# Exploring a minibinder's interface with a DUF3757 protein

The target is the DUF3757 domain-containing protein from Photobacterium damselae.

Target sequence: MKCLSHQSLILFSVGLLTTTQIQASSSLEQDPNLYRHYYAAHEIQTYQSDTKQWSTEQASDCLSLTQGPNHTVQFSLVLFATNSHVCAMEGSGIWVGDTIRYLPTPEVREEAPNCELEINVTQDDISLSDIGGACREFYCGIKANIDQARFIRTHTTEQECRLVSD

Starting binder, the first template: NKYADIKITVDKNEENDSVIKIKFREKAPGGGPDELTPHEKEFVFPPKISAELIIMIIISYLEKIIEDPELLEEIKEILEKVL

Predicted complex (target, then binder):
Amino acid sequence: MKCLSHQSLILFSVGLLTTTQIQASSSLEQDPNLYRHYYAAHEIQTYQSDTKQWSTEQASDCLSLTQGPNHTVQFSLVLFATNSHVCAMEGSGIWVGDTIRYLPTPEVREEAPNCELEINVTQDDISLSDIGGACREFYCGIKANIDQARFIRTHTTEQECRLVSD
Amino acid sequence: NKYADIKITVDKNEENDSVIKIKFREKAPGGGPDELTPHEKEFVFPPKISAELIIMIIISYLEKIIEDPELLEEIKEILEKVL
């Protein structure tokens, strides 16, 4: 009598507690229009050693987002800075609210243990946060930065960020 | 039809970045055969970036400013050899 009644009540209580879990998914995670190729055109300054003059040229930064399983996102990123110093990064992130948090490989964890990158998503833009500035040391030429790079959600292209044709 | 005196150099800077300089000459649109325009482009990449990614980034950039596909392919082939 005692064991059967207590076991039945315990099972009911445990079942009810397991149904109250809050979903962590963001509405931006479920937006199919987020998973696109983005561009950001801007000017850079380059030094021309044969003329010993600075010139202005156009560069186009890019960011590609591809939805992965289990709240993951594959991304690729190319940024251009002064003298065509380049940031180039690809990898996986995971959704945490409206932020995609970079999931570094074991190699990156070992060689750049302080690299913490976040991709912040809104309805209007996508911006990058290089927390503490450590990711740039691994992924950028010395004059380039990842922090505060920004892409406007409507500035999309059919060309994947890595720009590999054929 | 000799368009290019292609020279590609690969160096390291003090920060161990890969410094890639590309020099070539290209016939300007509407120019005569004696009017080859010199071009020089330098890129600076982080130390751990793969050669494959460097080549893709450089060729993708140059496709926007070089109209001659044979020149682009020759530059790509040299990059594949030196990187």
């Amino acid at each position: 009598m005692k064991c059967l009644s207590h076991q039945s009540l315990i099972l009911f209580s445990v079942g009810l507690l397991t149904t109250t879990q809050i979903q962590a998914s963001s509405s931006l995670e479920q937006d199919p229009n987020l998973y696109r190729h983005y561009y950001a055109a801007h000017e850079i300054q380059t030094y021309q050693s044969d003329t010993k003059q600075w010139s202005t040229e156009q560069a186009s930064d890019c960011l590609s987002l591809t939805q992965g399983p289990n709240h993951t996102v594959q991304f690729s990123l190319v940024l251009f800075a002064t003298n065509s110093h380049v940031c180039a990064m690809e990898g996986s992130g995971i959704w945490v609210g409206d932020t995609i948090r970079y999931l570094p490989t074991p190699e990156v964890r070992e060689e750049a243990p302080n690299c913490e990158l976040e991709i912040n998503v809104t309805q209007d833009d996508i911006s990058l946060s290089d927390i503490g500035g450590a990711c740039r040391e691994f992924y950028c030429g010395i004059k380039a930065n990842i922090d505060q790079a920004r892409f406007i959600r409507t500035h999309t292209t059919e060309q994947e960020c890595r720009l590999v044709s054929d | 039809n000799k368009y290019a005196d292609i020279k590609i150099t690969v160096d390291k800077n003090e920060e161990n970045d890969s410094v890639i300089k590309i020099k070539f000459r290209e016939k300007a649109p509407g120019g005569g055969p004696d009017e080859l325009t010199p071009h020089e482009k330098e890129f600076v990449f982080p130390p751990k970036i793969s050669a494959e990614l460097i080549i893709m980034i450089i060729i993708s950039y140059l496709e926007k400013i070089i109209e001659d596909p044979e020149l682009l392919e020759e530059i790509k082939e040299i990059l594949e050899k030196v990187l």

All structures and binding effects here are computed predictions; nothing has been measured.

## 1. What do K48N and S60E do together?

The binder's loop residue Lys48 forms a salt bridge with target Glu111 and rests against Phe138, while Ser60, in its first helix, has no steady partner. The result is a large predicted loss, and the template stays. The variant cannot be placed reliably on the target. Losing the salt bridge may matter, but so may the added negative charge.

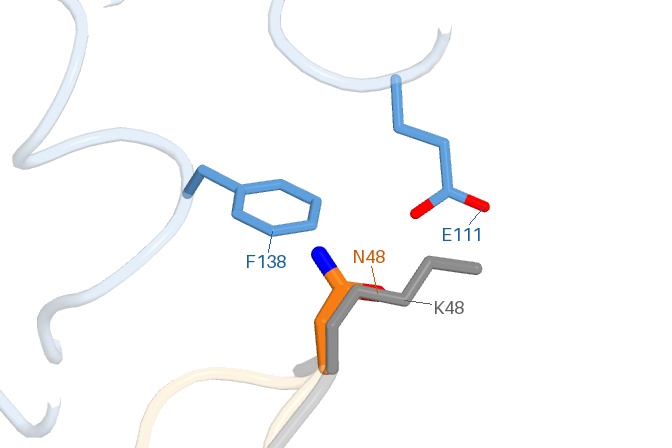
K48N beside target Glu111 and Phe138, with the old side chain gray, the new one orange and target residues blue. Only one of the repeated predictions is pictured each time, with dashes for its possible hydrogen bonds; the description keeps to bonds found in a majority of the models.

## 2. How does the binder respond to D17K and V82I?

Asp17, on the binder's second strand, touches target Gly141 and hydrogen-bonds to the Ile142 backbone; Val82, in its second helix, makes no lasting contact. A large predicted loss follows, with no dependable bound structure. Lysine cannot accept a backbone hydrogen bond as aspartate can, a plausible cause, though neither substitution is tested alone.

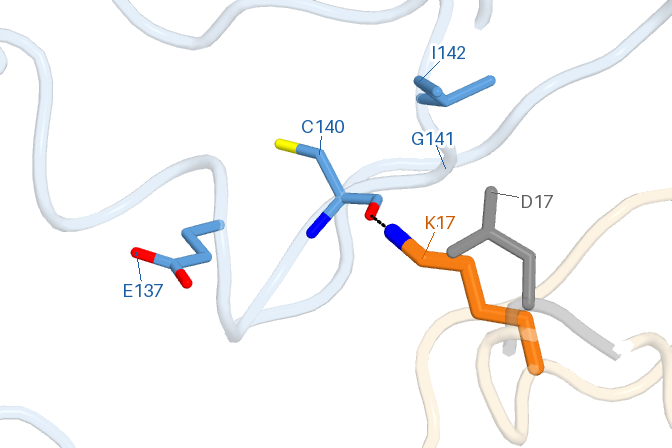
D17K near target Cys140, Gly141 and Ile142.

## 3. What comes of E15V and K41I?

The binder's loop residue Glu15 lies against target Ile142. Lys41, on its third strand, pairs with target Glu57 and hydrogen-bonds to Ser84. This variant shows a predicted loss. Val15 keeps the Ile142 contact, but Ile41 only grazes Ser84. New polar contacts elsewhere apparently fail to compensate.

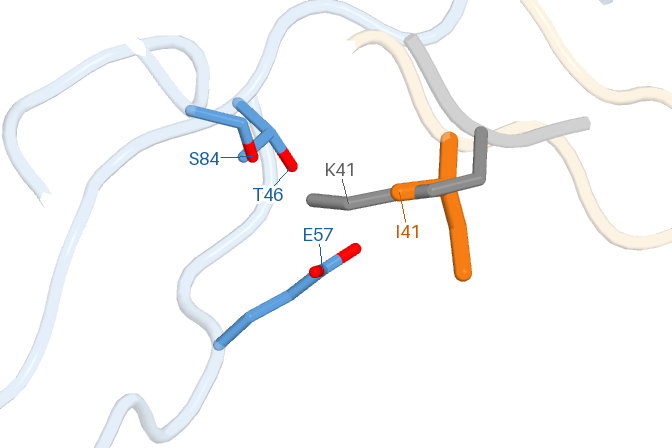
K41I with target Thr46, Glu57 and Ser84.

## 4. What about K41H with F43V?

Both substitutions fall on the binder's third strand, where Lys41 reaches target Glu57 and Ser84, and Phe43 covers Phe80 and Ser84. The predicted loss is large, leaving the binding arrangement uncertain. Two shorter side chains may leave this patch poorly filled.

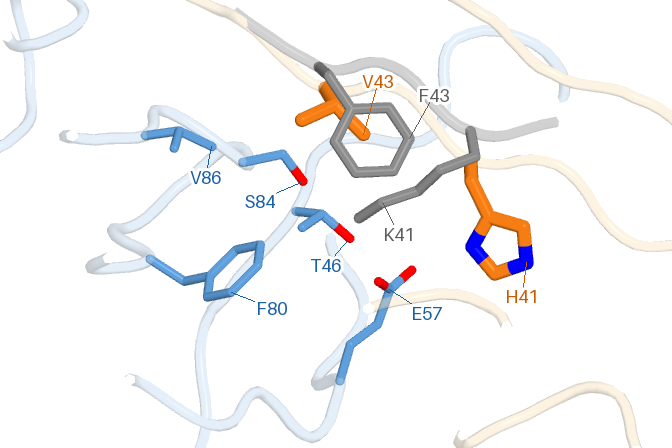
K41H and F43V among target Glu57, Phe80 and Ser84.

## 5. How do E40Y, F45L and P46Q fare?

Along that strand and the next loop, binder Glu40 hydrogen-bonds to target Ser49, Phe45 touches Val86, and Pro46 nestles against Tyr139 and Cys140. Replacing all three brings a large predicted loss and no credible complex. Altered packing and the loss of proline's rigidity could both contribute.

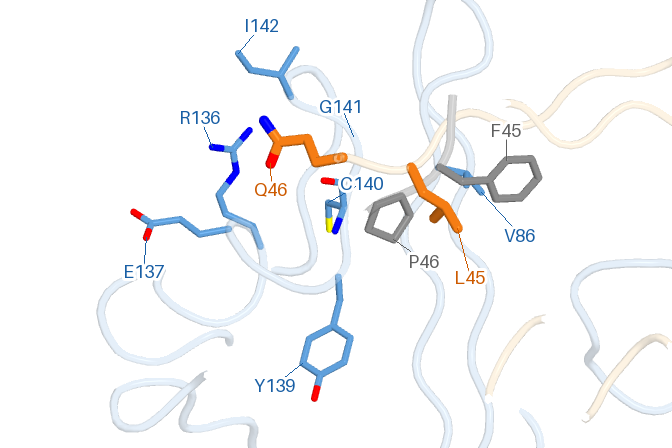
P46Q and F45L near target Val86, Tyr139 and Cys140.

## 6. What does L53E do alone?

Leu53, in the binder's first helix, leans on target Arg162. This single substitution causes a large predicted loss, with no reliable placement. Although glutamate could in principle pair with arginine, the site probably favors nonpolar packing over a partly buried charge.

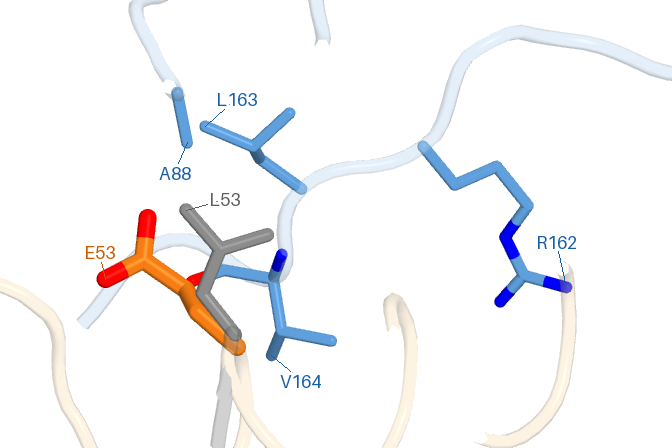
L53E beside target Ala88, Arg162 and Leu163.

## 7. What happens with M56E, S60E and Y61E?

In the same binder helix, Met56 touches target Arg162, Ser60 has no steady contact, and Tyr61 meets target Phe80 and hydrogen-bonds to Glu57. The variant suffers a large predicted loss, and its bound position is unresolved. Clustered glutamates may repel Glu57, while the aromatic packing disappears.

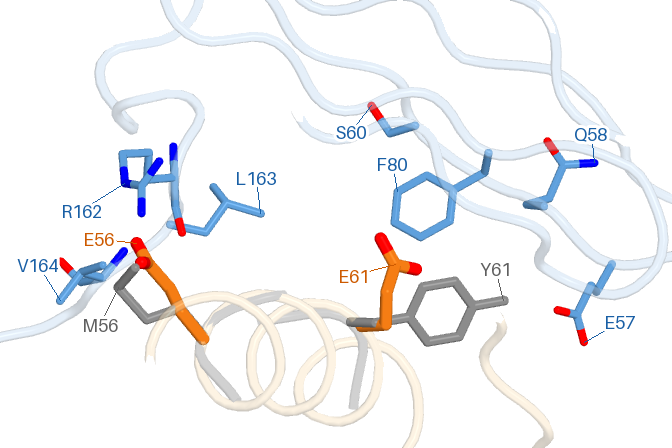
Y61E and M56E, overlaid on the template's pose, near target Glu57, Phe80 and Arg162.

## 8. What difference does S60N make?

Here the only binder residue replaced is the unpartnered Ser60. The outcome is a predicted gain, and this variant becomes the template. Asn60 hydrogen-bonds to target Gln159, probably because its amide reaches farther than serine's hydroxyl. Binder Lys23 also picks up a salt bridge with target Asp50.

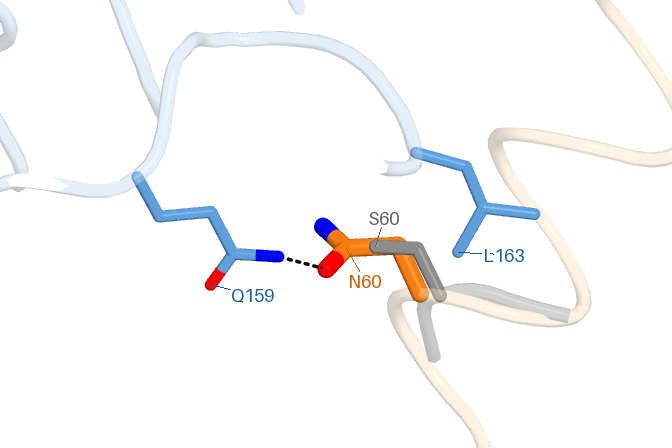
S60N with target Gln159 and Leu163.

## 9. How does V44T compare?

Val44, on the binder's third strand, makes backbone hydrogen bonds with target Ser84 and Val86 and touches His85. Predicted binding is essentially unchanged, so the template stays. Threonine preserves these contacts, likely because it shares valine's branched, strand-friendly shape.

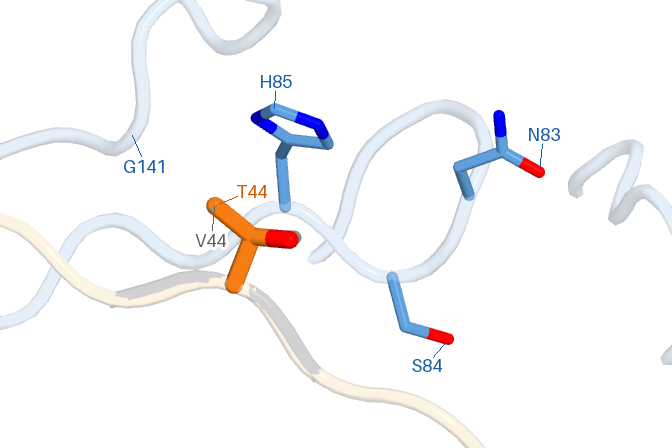
V44T beside target Asn83, Ser84 and His85.

## 10. Where do K12R, M56F and N60S lead?

Lys12, on the binder's first strand, has no steady partner; Met56 now rests on target Leu163, and Asn60 bonds to Gln159. Together the substitutions give a large predicted loss. Arg12 stays unengaged, Phe56 spreads across target Cys161, Arg162 and Leu163, and Ser60 merely brushes Gln159. The missing hydrogen bond and the extra bulk are both possible causes.

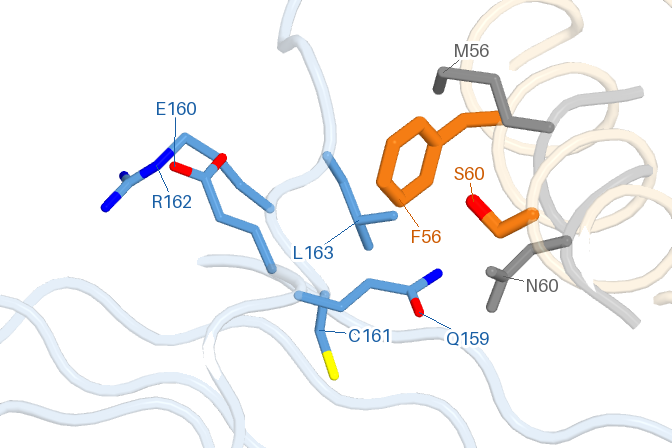
M56F and N60S near target Gln159, Cys161, Arg162 and Leu163.

## 11. What is the effect of L53F?

In this template, binder Leu53 makes only glancing contact with target Ala88. Phenylalanine produces a predicted loss, despite reaching target Val78, Ala88, Met89 and Glu90. The contacts do not explain this, though the ring may be too bulky for the helix to settle well.

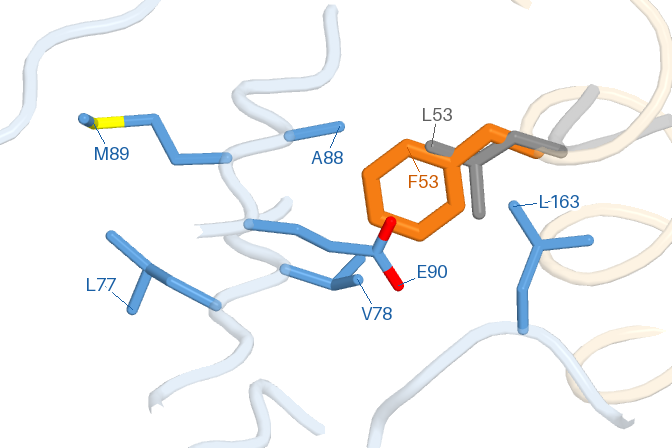
L53F among target Val78, Ala88, Met89 and Glu90.

## 12. How do K23Y, F45N and M56I combine?

Lys23, on the binder's second strand, pairs with target Asp50, while Phe45 and Met56 touch target Val86 and Leu163, respectively. A large predicted loss results, without a trustworthy complex. Removing a positive charge and a hydrophobic ring together may be too costly.

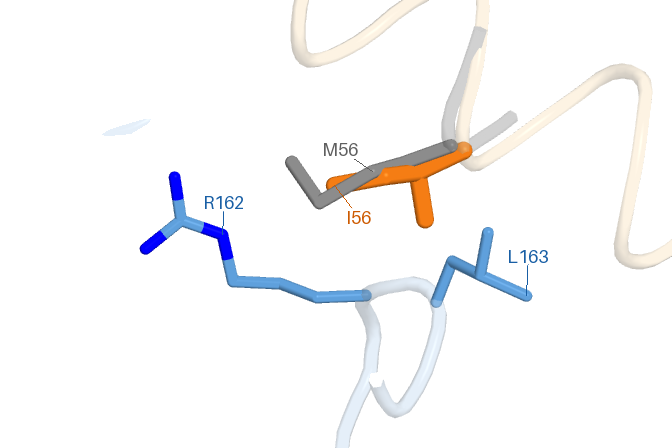
M56I, overlaid on the template's pose, beside target Arg162 and Leu163.

## 13. What does V44N change?

Binder Val44 sits against target His85, its backbone paired with Ser84 and Val86. Asparagine brings a predicted loss. Those contacts survive, and a hydrogen bond to the target's Asn83 backbone appears, so the cause may instead be asparagine's weaker preference for strands compared with valine or threonine.

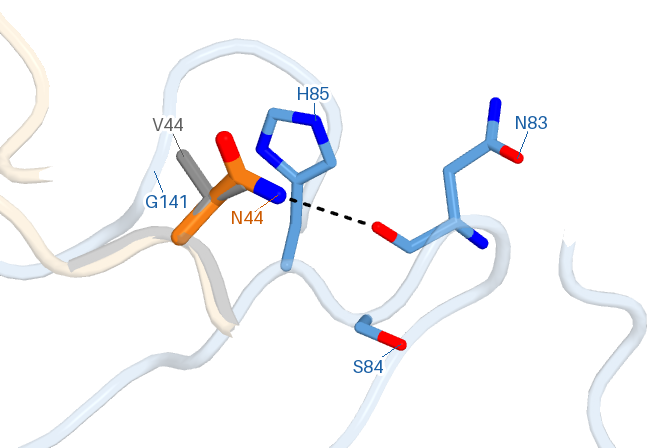
V44N with target Asn83, Ser84 and His85.

## 14. What follows the charge reversal E40R?

Binder Glu40 hydrogen-bonds to target Ser49 but lies near the similarly charged Asp50. The reversal yields a large predicted loss. Arg40 forms a salt bridge with Asp50, while binder Lys23 loses its own and Asp17 leaves target Gly141. The Ser49 bond also goes, suggesting that the new pairing disrupts a more useful network.

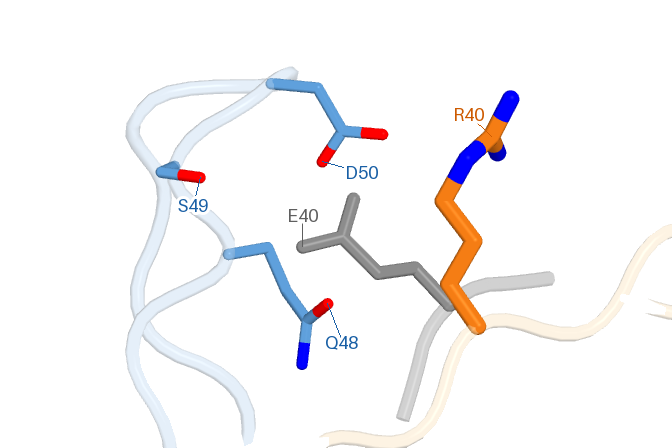
E40R beside target Gln48, Ser49 and Asp50.

## 15. And what about E40D?

This substitution keeps the charge of binder Glu40 but shortens the side chain that reaches target Ser49. Again the predicted loss is large. Asp40 remains near Asp50 without the Ser49 bond, and binder Lys41 and Lys48 lose contact with target Ser84 and Phe138, respectively. Glutamate's length seems to matter.

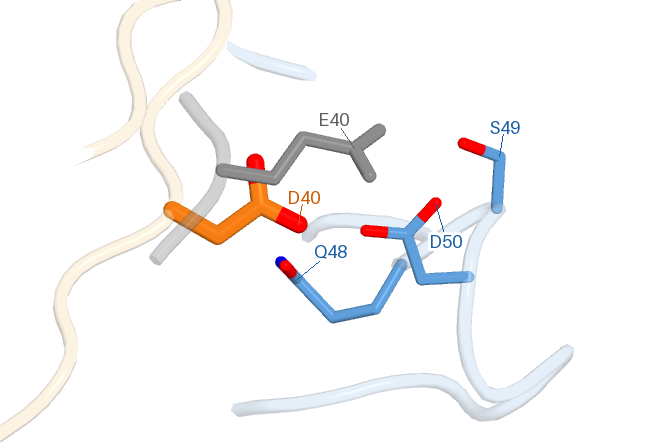
E40D near target Gln48, Ser49 and Asp50.

## 16. How does E40D behave alongside K21R?

Lys21, on the binder's second strand, skims target Ser49, the hydrogen-bond partner of Glu40. The pair gives a large predicted loss. Both Arg21 and Asp40 bond to Ser49, and Arg21 adds a salt bridge with target Asp50, so the contacts offer no clear explanation. A Ser49 bond alone is apparently insufficient.

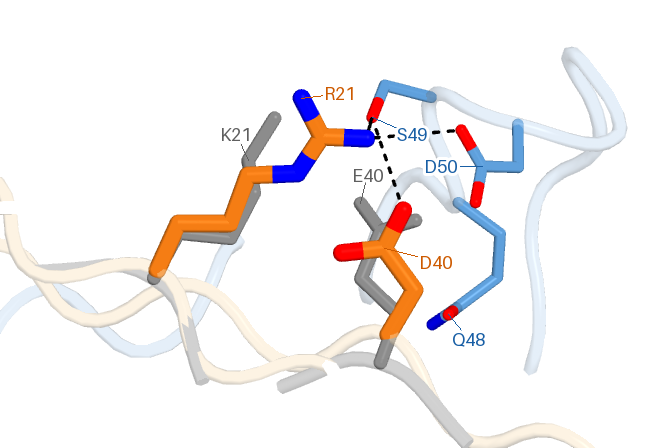
E40D and K21R with target Gln48, Ser49 and Asp50.

## 17. What do E15Y, K41Y and M56N bring?

Binder Glu15 touches target Ile142, Lys41 engages Glu57 and Ser84, and Met56 meets Leu163. This variant delivers a predicted gain and becomes the template. Tyr15 lies against Ile142, Tyr41 rests on Glu57, and Asn56 lightly contacts target Val164 and Ser165. Binder Glu40 also engages target Gln48 and Ser49 more fully. Broad tyrosine rings may make up for the lost salt bridge, but no single substitution can be credited.

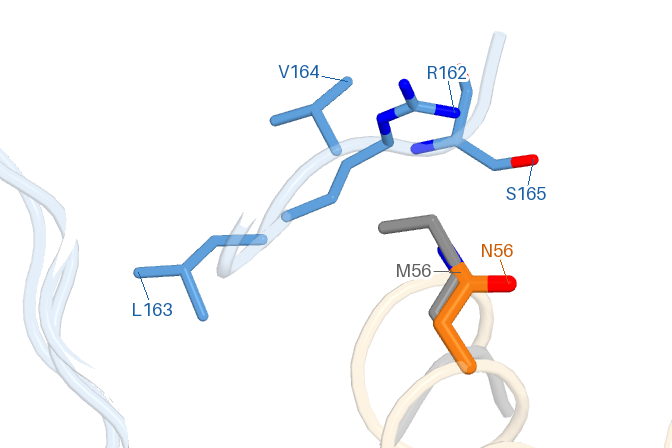
M56N near target Leu163, Val164 and Ser165.

## 18. What happens when V44T joins I65H?

Binder Val44 pairs with the target strand around His85, while Ile65, in the binder's first helix, has no steady contact. The result is a predicted gain, and both substitutions are kept. Thr44 preserves the pairing, and His65 touches target Gln58 and hydrogen-bonds to its backbone. Since V44T alone is neutral on an earlier template, histidine's polar ring is the likelier contributor.

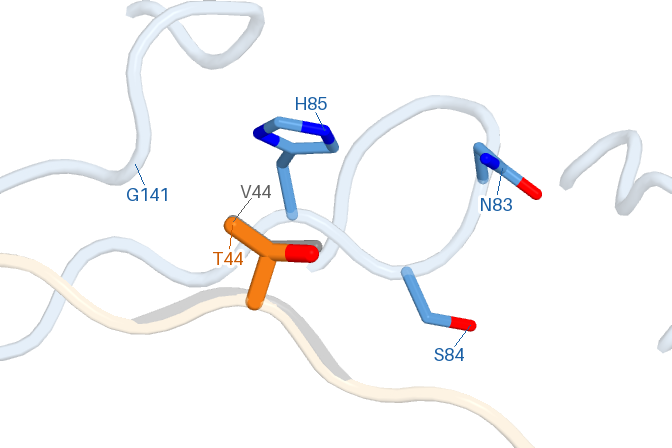
V44T alongside target Asn83, Ser84 and His85.

## What does this target want from a binder?

The best design carries E15Y, K41Y, V44T, M56N, S60N and I65H, giving a large predicted gain over the start and a confidently modelled interface.

Final sequence: NKYADIKITVDKNEYNDSVIKIKFREKAPGGGPDELTPHEYEFTFPPKISAELIINIIINYLEKHIEDPELLEEIKEILEKVL

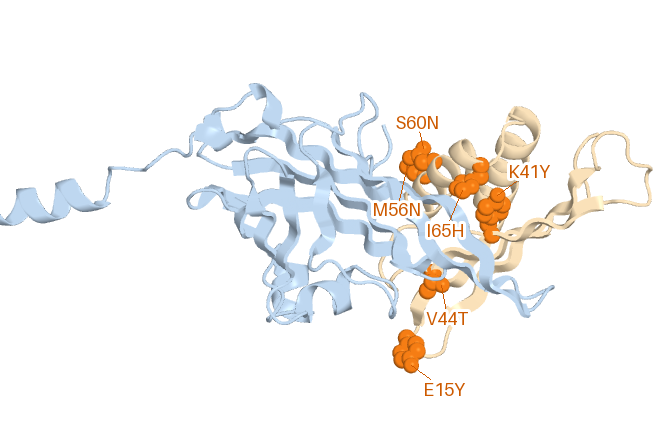
The final complex, with the target pale blue, the binder pale orange and side chains that differ from the start as orange spheres.

The predictions favor a binder strand paired with the backbone of target Ser84 and Val86, with branched valine or threonine at binder position 44. Around it, binder Phe45, Pro46, Ile57 and Tyr61 cover a largely hydrophobic surface that includes target Val78, Phe80, Val86 and Tyr139. Binder Asp17, Lys23 and Lys48 supply polar links to the target's Ile142 backbone, Asp50 and Glu111. These surrounding residues look worth preserving, though none is tested alone.

Single substitutions give the clearest predicted preferences: glutamate at binder position 40, leucine at 53 and asparagine at 60. Tyrosines at 15 and 41, asparagine at 56 and histidine at 65 are favored in combinations.

The predictions argue against adding acidic residues to the first helix's binding face, enlarging Leu53, placing asparagine at 44, and shortening Glu40 or reversing its charge. Extra contacts alone are a poor guide, since several variants add them and still show a predicted loss.